The target was 2-dehydropantoate 2-reductase from a Synergistaceae bacterium.

Target sequence: MEDFFLRTGIEYDIPEDMITSLWKKFMMNTGLNQTSAILGFTYGMMQRSPSARALMRSAMEEAAAAAGAEGISLGTREIDDCFRIMDMLGAEGKTSMLQDIEARRLTEVEAFAGTVVDIADRHGLAVPVNRTYLRQIRAMEESF

Starting binder sequence: SRRRRRMSSEEFMAMLKMAKILNKLAKEVKKEMKDVEDDDDDEEEREILEEIYNFLIKILKALIKELFKL

Backbone model:
């Protein structure tokens, strides 16, 4: 029976892997998109700046803690994967959030830093990096 | 109909909750598929369960894609 189900074309994309992948992508967007938008950095500038990478890591660590509060384990491996992905991106590219800032459009900050802050507030977690990002990007948006 | 650029934290959390529900349903359907007897009498039930499982996974993948068009 179990072999038959495996042969019927049901993918081995275990649903748990899909949910973890969703949170990993959330974490990457929280770190990369927001940091690049605040700094005005291309992918290449993010790749070359130890300080920008440190900011990205700090923001992602908070997103990982928020995921943990929601029952999803994201650790150093997942964070390192996000850096590996960023390091393969074309140096002249820009995140969608930086493009929104440059176009003076409202960003998705509420979906990213806003969500991290909301989860943290419900669970008593400290997320100072994302709270600062939320305020900074909101302030930019208010000037548009 | 959802625009990523205008997604609130509440809307994002609602979509994450929906993804969790879909995931739970997919797991329950997969469990039912394993519990069905391995004989020809159950072939139609197994095929229906398989179709439901594949549909749930398709919806889940589409939801994830929409969340991460950002």
């Amino acid at each position: 029976m179990e072999d038959f189900f495996l042969r019927t074309g049901i993918e081995y994309d275990i649903p748990e892997d899909m949910i973890t992948s969703l949170w990993k992508k959330f974490m990457m967007n929280t770190g990369l998109n927001q940091t690049s938008a605040i700094l005005g950095f291309t992918y290449g500038m993010m790749q070359r700046s130890p300080s920008a990478r440190a900011l990205m890591r700090s923001a992602m660590e908070e997103a990982a803690a928020a995921a943990g509060a929601e029952g999803i384990s994201l650790g150093t491996r997942e964070i390192d994967d996000c850096f590996r992905i960023m390091d393969m991106l074309g140096a002249e590219g820009k995140t969608s959030m930086l493009q929104d800032i440059e176009a003076r459009r409202l960003t998705e900050v509420e979906a990213f830093a806003g969500t991290v802050v909301d989860i943290a507030d419900r669970h008593g977690l400290a997320v100072p990096v994302n709270r600062t990002y939320l305020r900074q990007i909101r302030a930019m948006e208010e000037s548009f | 109909s959802r625009r990523r650029r205008r997604m609130s934290s509440e809307e994002f959390m609602a979509m994450l909750k929906m993804a969790k529900i879909l995931n739970k349903l997919a797991k329950e359907v997969k469990k039912e598929m394993k519990d069905v007897e391995d004989d020809d009498d159950d072939e139609e039930e197994r095929e229906i369960l398989e179709e439901i499982y594949n549909f749930l996974i398709k919806i889940l993948k589409a939801l994830i894609k929409e969340l991460f068009k950002l």

Nothing was measured experimentally; all structures and effects on binding were computational predictions.

## Mutant 1: L70Q

Leu70, at the binder's C terminus, lay against target Glu108. With glutamine there, predicted binding was stronger, and the mutant became the incumbent. Gln70 stayed against Glu108 and also touched and hydrogen-bonded to target Ser96. An amide probably suited these polar surroundings better than a hydrocarbon.

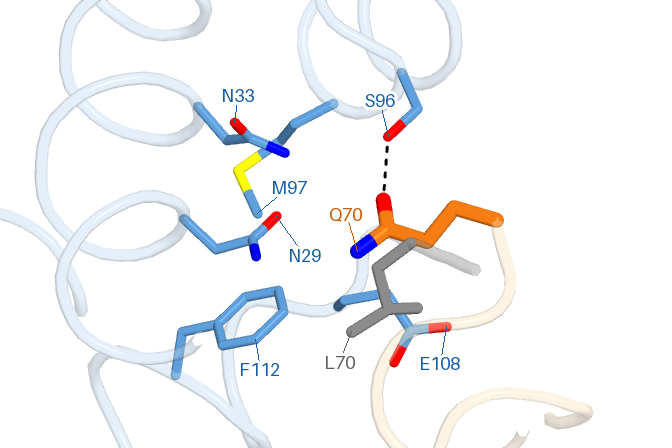
L70Q beside target Ser96 and Glu108, with the old side chain in gray, the new one in orange and target residues in blue. Only one of the repeated predictions is pictured each time, with dashes for its possible hydrogen bonds; the text counts only contacts that most of the models share.

## Mutant 2: N23R/E50Y

Asn23, in the binder's first helix, touched target Pro15 and Ile19 and hydrogen-bonded to the Glu16 backbone. Glu50, in the second helix, had no lasting partner. The double mutant ranked worse and was dropped. Arg23 formed a salt bridge with target Glu16 and Tyr50 reached target Thr8, while binder Ile57 took the place of Lys27 against Pro15. Arginine may have crowded the site, but the two replacements could not be judged separately.

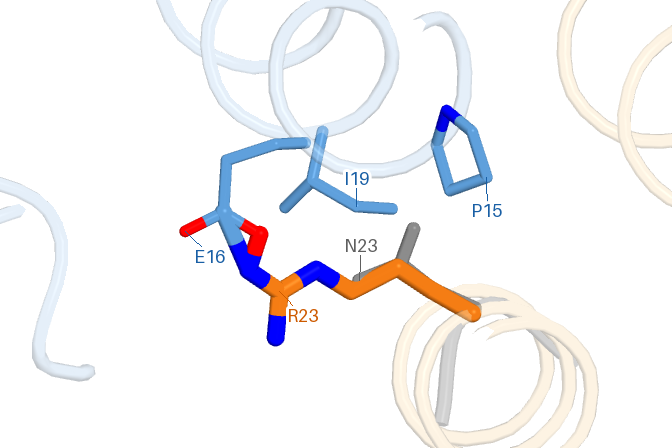
N23R with target Pro15, Glu16 and Ile19.

## Mutant 3: V36A

Val36, in the first helix, made no persistent contact with the target. Alanine left computed binding essentially unchanged and was not adopted. Ala36 also stayed clear of the target, which probably explained the tolerance.

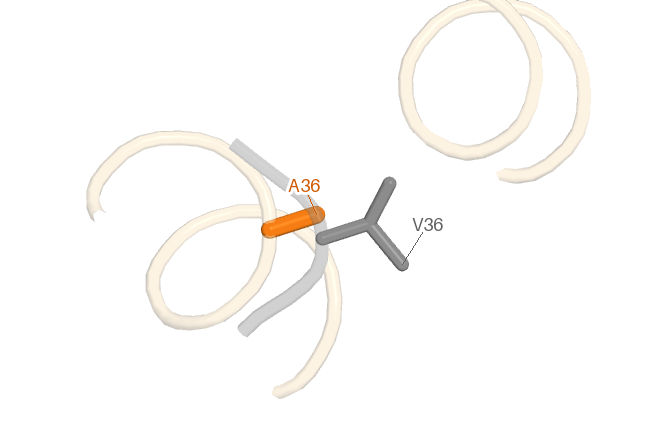
V36A, with no target residue near enough to be drawn.

## Mutant 4: K20V

Lys20, in the first helix, only grazed target Ile19 and Glu70. The valine mutant was far less likely to bind, by the model, and was rejected. It could not be placed reliably on the target. Such light contacts did not explain so large an effect, although lysine's charge or its greater compatibility with a helix may have mattered.

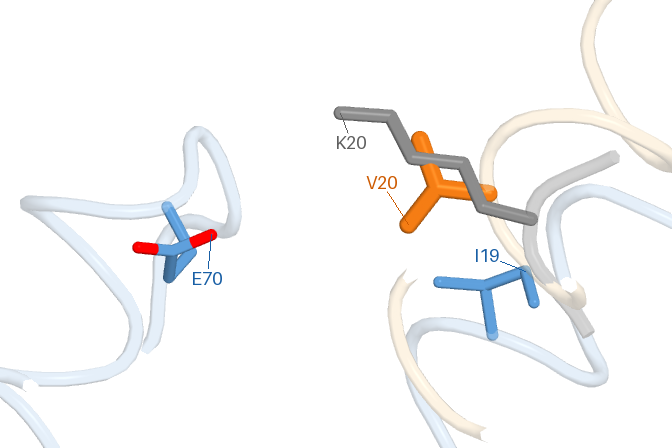
K20V with target Ile19 and Glu70.

## Mutant 5: F12M/R46D

Phe12, in the first helix, rested on target Phe26, Ala111 and Thr115, whereas Arg46, in the second, had no regular partner. Computed binding went down sharply, and the incumbent stood. Met12 kept the ring's neighbors and added target Phe112, and Asp46 remained unengaged. Elsewhere, binder Gln70 lost its hydrogen bond to target Ser96, and binder Lys17 came near the like charge of target Arg122. A flexible chain may have filled the site less well than a ring, though the charge reversal at position 46 could also have contributed.

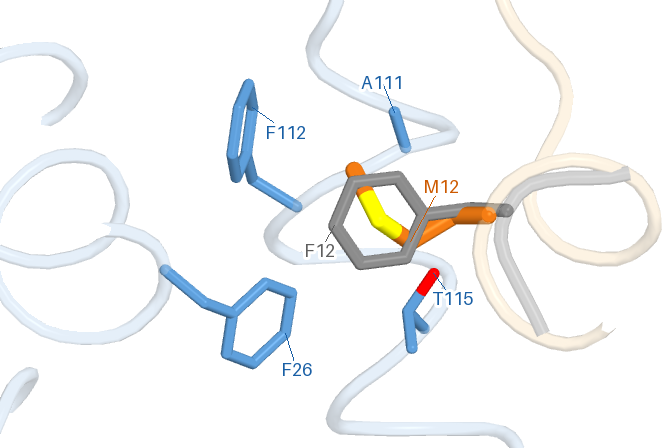
F12M with target Phe26, Ala111, Phe112 and Thr115.

## Mutant 6: R6K

Arg6, in the binder's N-terminal loop, touched target Leu106, hydrogen-bonded to the Thr107 backbone and formed salt bridges with Glu110 and Glu141. The lysine mutant ranked about the same, so arginine stayed. Lys6 paired with target Asp100 instead, bonded to the Leu106 backbone and lay along residues 106 to 108. This acidic region apparently offered a positive side chain alternative partners of similar value.

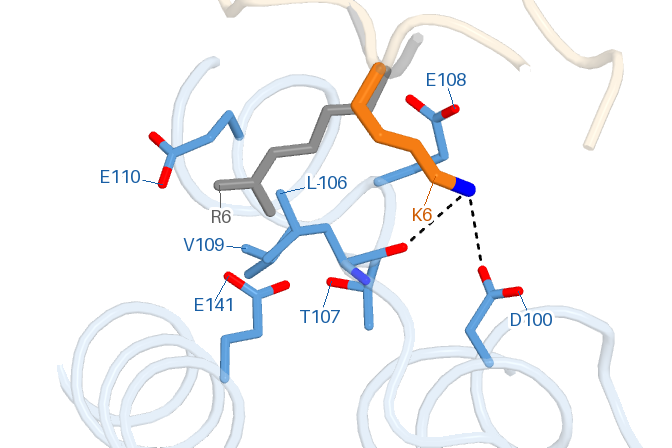
R6K with target Asp100, Leu106, Thr107, Glu108, Glu110 and Glu141.

## Mutant 7: F12S

Serine replaced the binder's Phe12 ring, which had covered target Phe26, Ala111 and Thr115. Predicted binding was much weaker, and the mutant was discarded. No dependable bound arrangement emerged. A small polar side chain presumably left this largely nonpolar patch unfilled, and this time the loss could be assigned to position 12 alone.

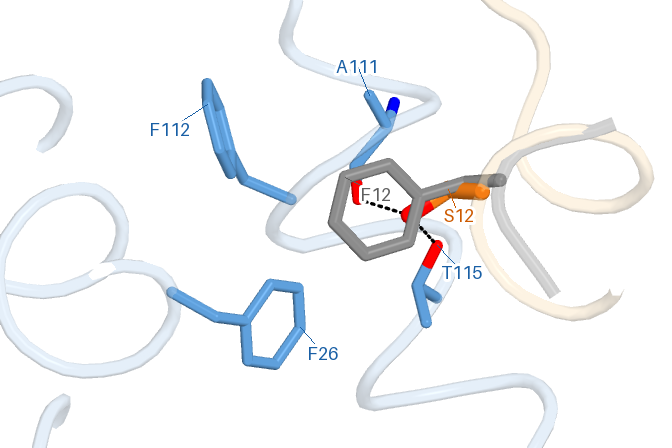
F12S with target Phe26, Ala111, Phe112 and Thr115.

## Mutant 8: L67F

Leu67, near the end of the second helix, touched target Leu22. With phenylalanine, the binder ranked worse, and leucine was retained. Phe67 found no stable contact, and nearby Gln70 lost its hydrogen bond to target Ser96. The larger ring may have fitted poorly and disturbed the binder's C terminus.

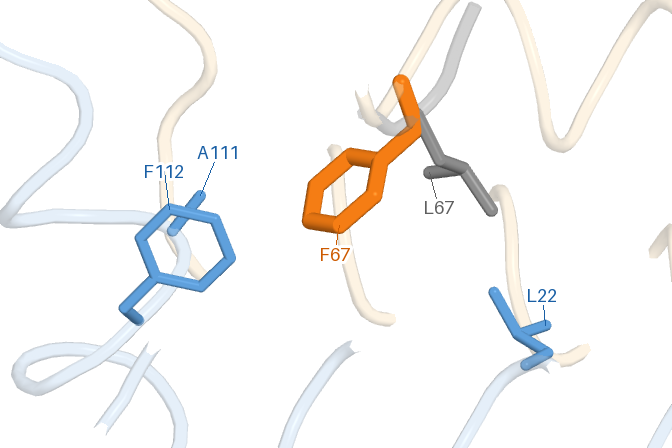
L67F with target Leu22, Ala111 and Phe112.

## Mutant 9: Q70R

The binder's terminal Gln70 hydrogen-bonded to target Ser96 and lay against Glu108. Arginine made the design more likely to bind, by the model, and it became the incumbent. Arg70 bonded to Ser96 through its backbone and formed a salt bridge with target Asp100. That pairing probably outweighed the proximity of the positive target Arg105. The progression from leucine through glutamine to arginine suggested a site that rewarded polar partners.

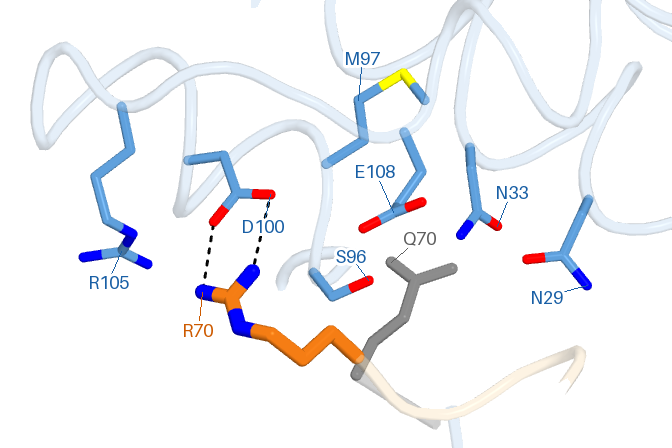
Q70R with target Ser96, Asp100, Arg105 and Glu108.

## Mutant 10: L60H

Leu60, in the second helix, sat against target Met18. Histidine sent computed binding steeply down and was not kept. His60 had no consistent partner, and new contacts elsewhere, including binder Ile57 against target Ile14, did not compensate. A polar, flat ring was probably a poor substitute for leucine against methionine.

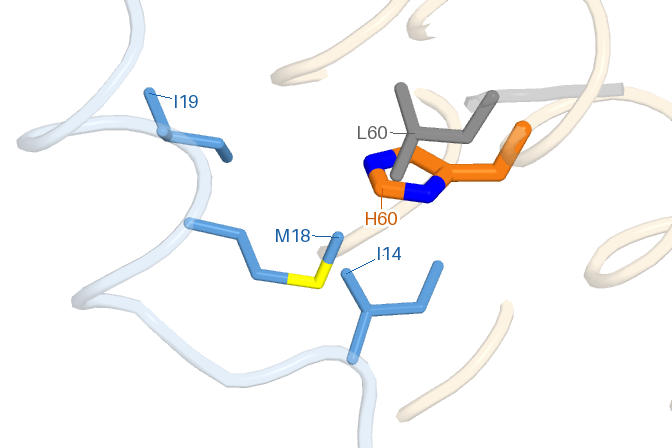
L60H with target Ile14, Met18 and Ile19.

## Mutant 11: N23A/E50K

Binder Asn23 lay on target Pro15 and Ile19 and bonded to the Glu16 backbone, while binder Glu50 had no steady partner. Predicted binding was stronger, and both replacements entered the incumbent. Ala23 preserved the nonpolar contacts without the hydrogen bond, and Lys50 made no lasting contact. Alanine may have fitted closely and stabilized the helix, or lysine may have favored the target's acidic N-terminal region from a distance. Neither was tested alone.

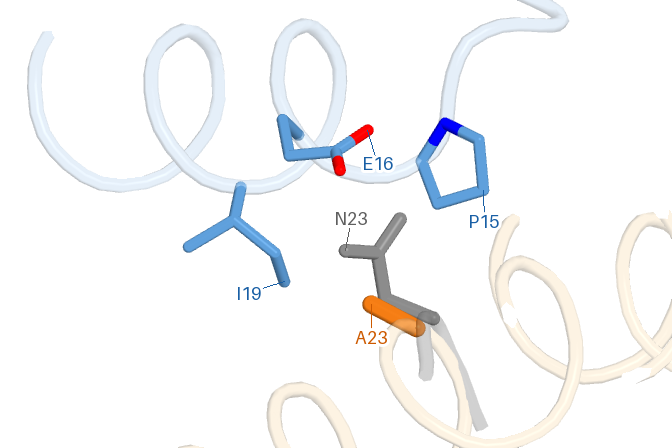
N23A with target Pro15, Glu16 and Ile19.

## Mutant 12: A23V

The binder's new Ala23 faced target Pro15 and Ile19. The valine mutant ranked far worse, so alanine remained. Val23 touched the same residues, but farther along the helix, binder Ser9 no longer rested on target Gly114. Branching close to the backbone may have strained the helix or shifted its seating. Shape seemed more important than nonpolar area.

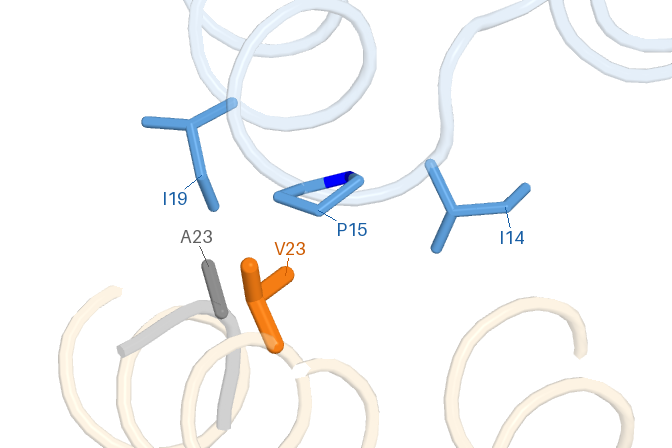
A23V with target Ile14, Pro15 and Ile19.

## Mutant 13: F12E

Glutamate was put in place of binder Phe12, against target Phe26, Ala111 and Thr115. The mutant was much less likely to bind, by the model, and was set aside. As with serine, its position on the target was uncertain. The replacement removed the aromatic surface and probably added the cost of burying a charge.

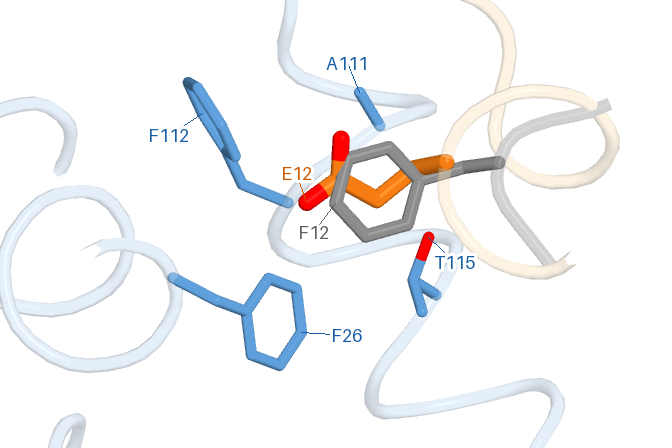
F12E with target Phe26, Ala111, Phe112 and Thr115.

## Mutant 14: L60V

Binder Leu60, the neighbor of target Met18, was shortened to valine. Computed binding went down, and the incumbent was unchanged. Val60 still reached Met18, but binder Phe12 lost contact with target Thr115. The smaller penalty than with histidine suggested that nonpolar character mattered here, with leucine's length giving the better fit.

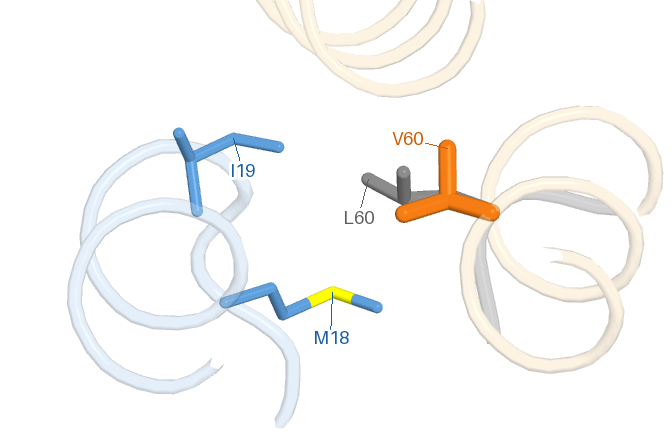
L60V with target Met18 and Ile19.

## Mutant 15: L67V/F68E

At the end of the second helix, Leu67 had no steady contact in the incumbent, whereas Phe68 lay among target Leu22, Lys25, Phe26 and Phe112. Predicted binding was far weaker, and neither replacement was kept. Val67 touched Leu22 and Lys25. Glu68 formed a salt bridge with Lys25 but lost the ring's other neighbors. The loss of aromatic packing was the likelier cause, although valine's share was not isolated.

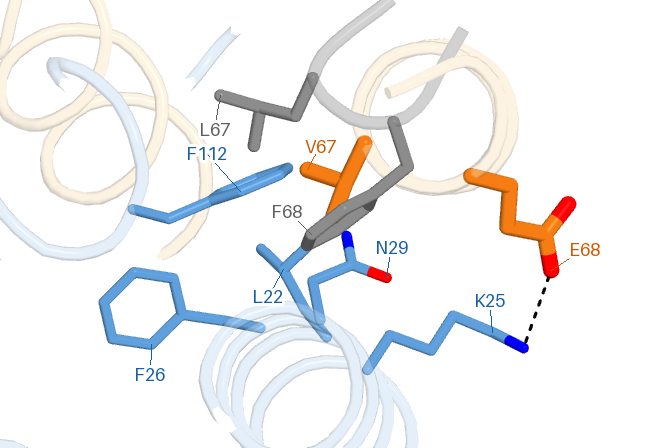
L67V/F68E with target Leu22, Lys25, Phe26, Asn29 and Phe112.

## Mutant 16: A19F

Ala19, in the binder's first helix, only brushed target Ile19 and Leu22. The phenylalanine mutant ranked worse and was rejected. Phe19 pressed against both residues and target Met18, but binder Ala23 lost target Pro15 and binder Ile64 lost Met18. The ring apparently won its contacts by displacing others.

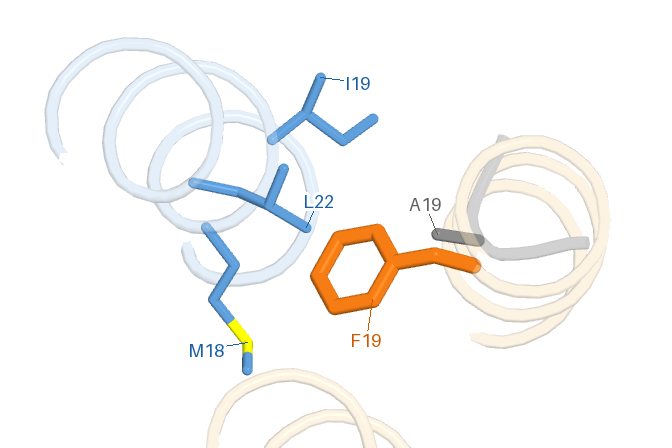
A19F with target Met18, Ile19 and Leu22.

## The final design

Mutant 11 was the best overall. It carried N23A/E50K/L70R and ranked far better than the start, with a confidently predicted interface. Arg70 was not among the steady contacts in this final model, so its salt bridge remained tentative.

Final binder sequence: SRRRRRMSSEEFMAMLKMAKILAKLAKEVKKEMKDVEDDDDDEEEREILKEIYNFLIKILKALIKELFKR

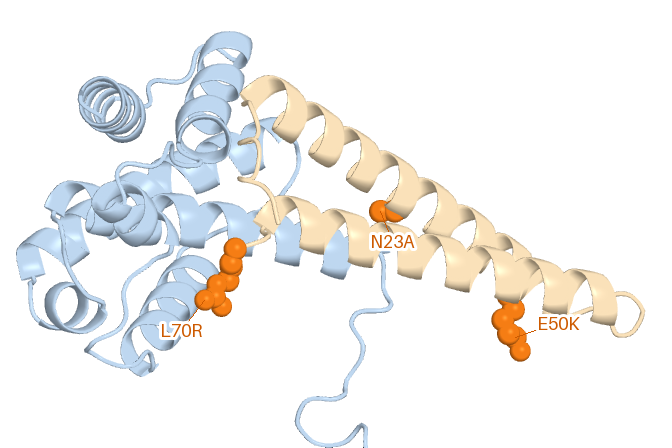
The final complex, with the target in pale blue, the binder in pale orange and side chains that differ from the start as orange spheres.

## What the predictions favored

The predictions favored a nonpolar core contributed by both binder helices. Phe12 covered target Phe26, Ala111 and Thr115, and Phe68 met target Leu22, Lys25, Phe26 and Phe112. Aromatic rings were preferred at both positions, with firmer evidence at 12. Leucine suited position 60, against target Met18. Binder Met13, Leu16, Ile57 and Ile64 completed this surface but were never varied.

Alanine was favored over phenylalanine at binder position 19 and over valine at 23. Lysine was preferred to valine at 20, despite its slight contacts. At the ends of the chain, position 6 accepted either arginine or lysine, and position 70 did best with arginine. Untested polar contacts joined binder Ser9 to target Asp118, Lys27 to Glu16, and Lys61 to Glu11 and Asp13.

The predictions argued against polar or charged side chains in the core, added bulk at binder positions 19, 23 and 67, and trading aromatic packing for a salt bridge.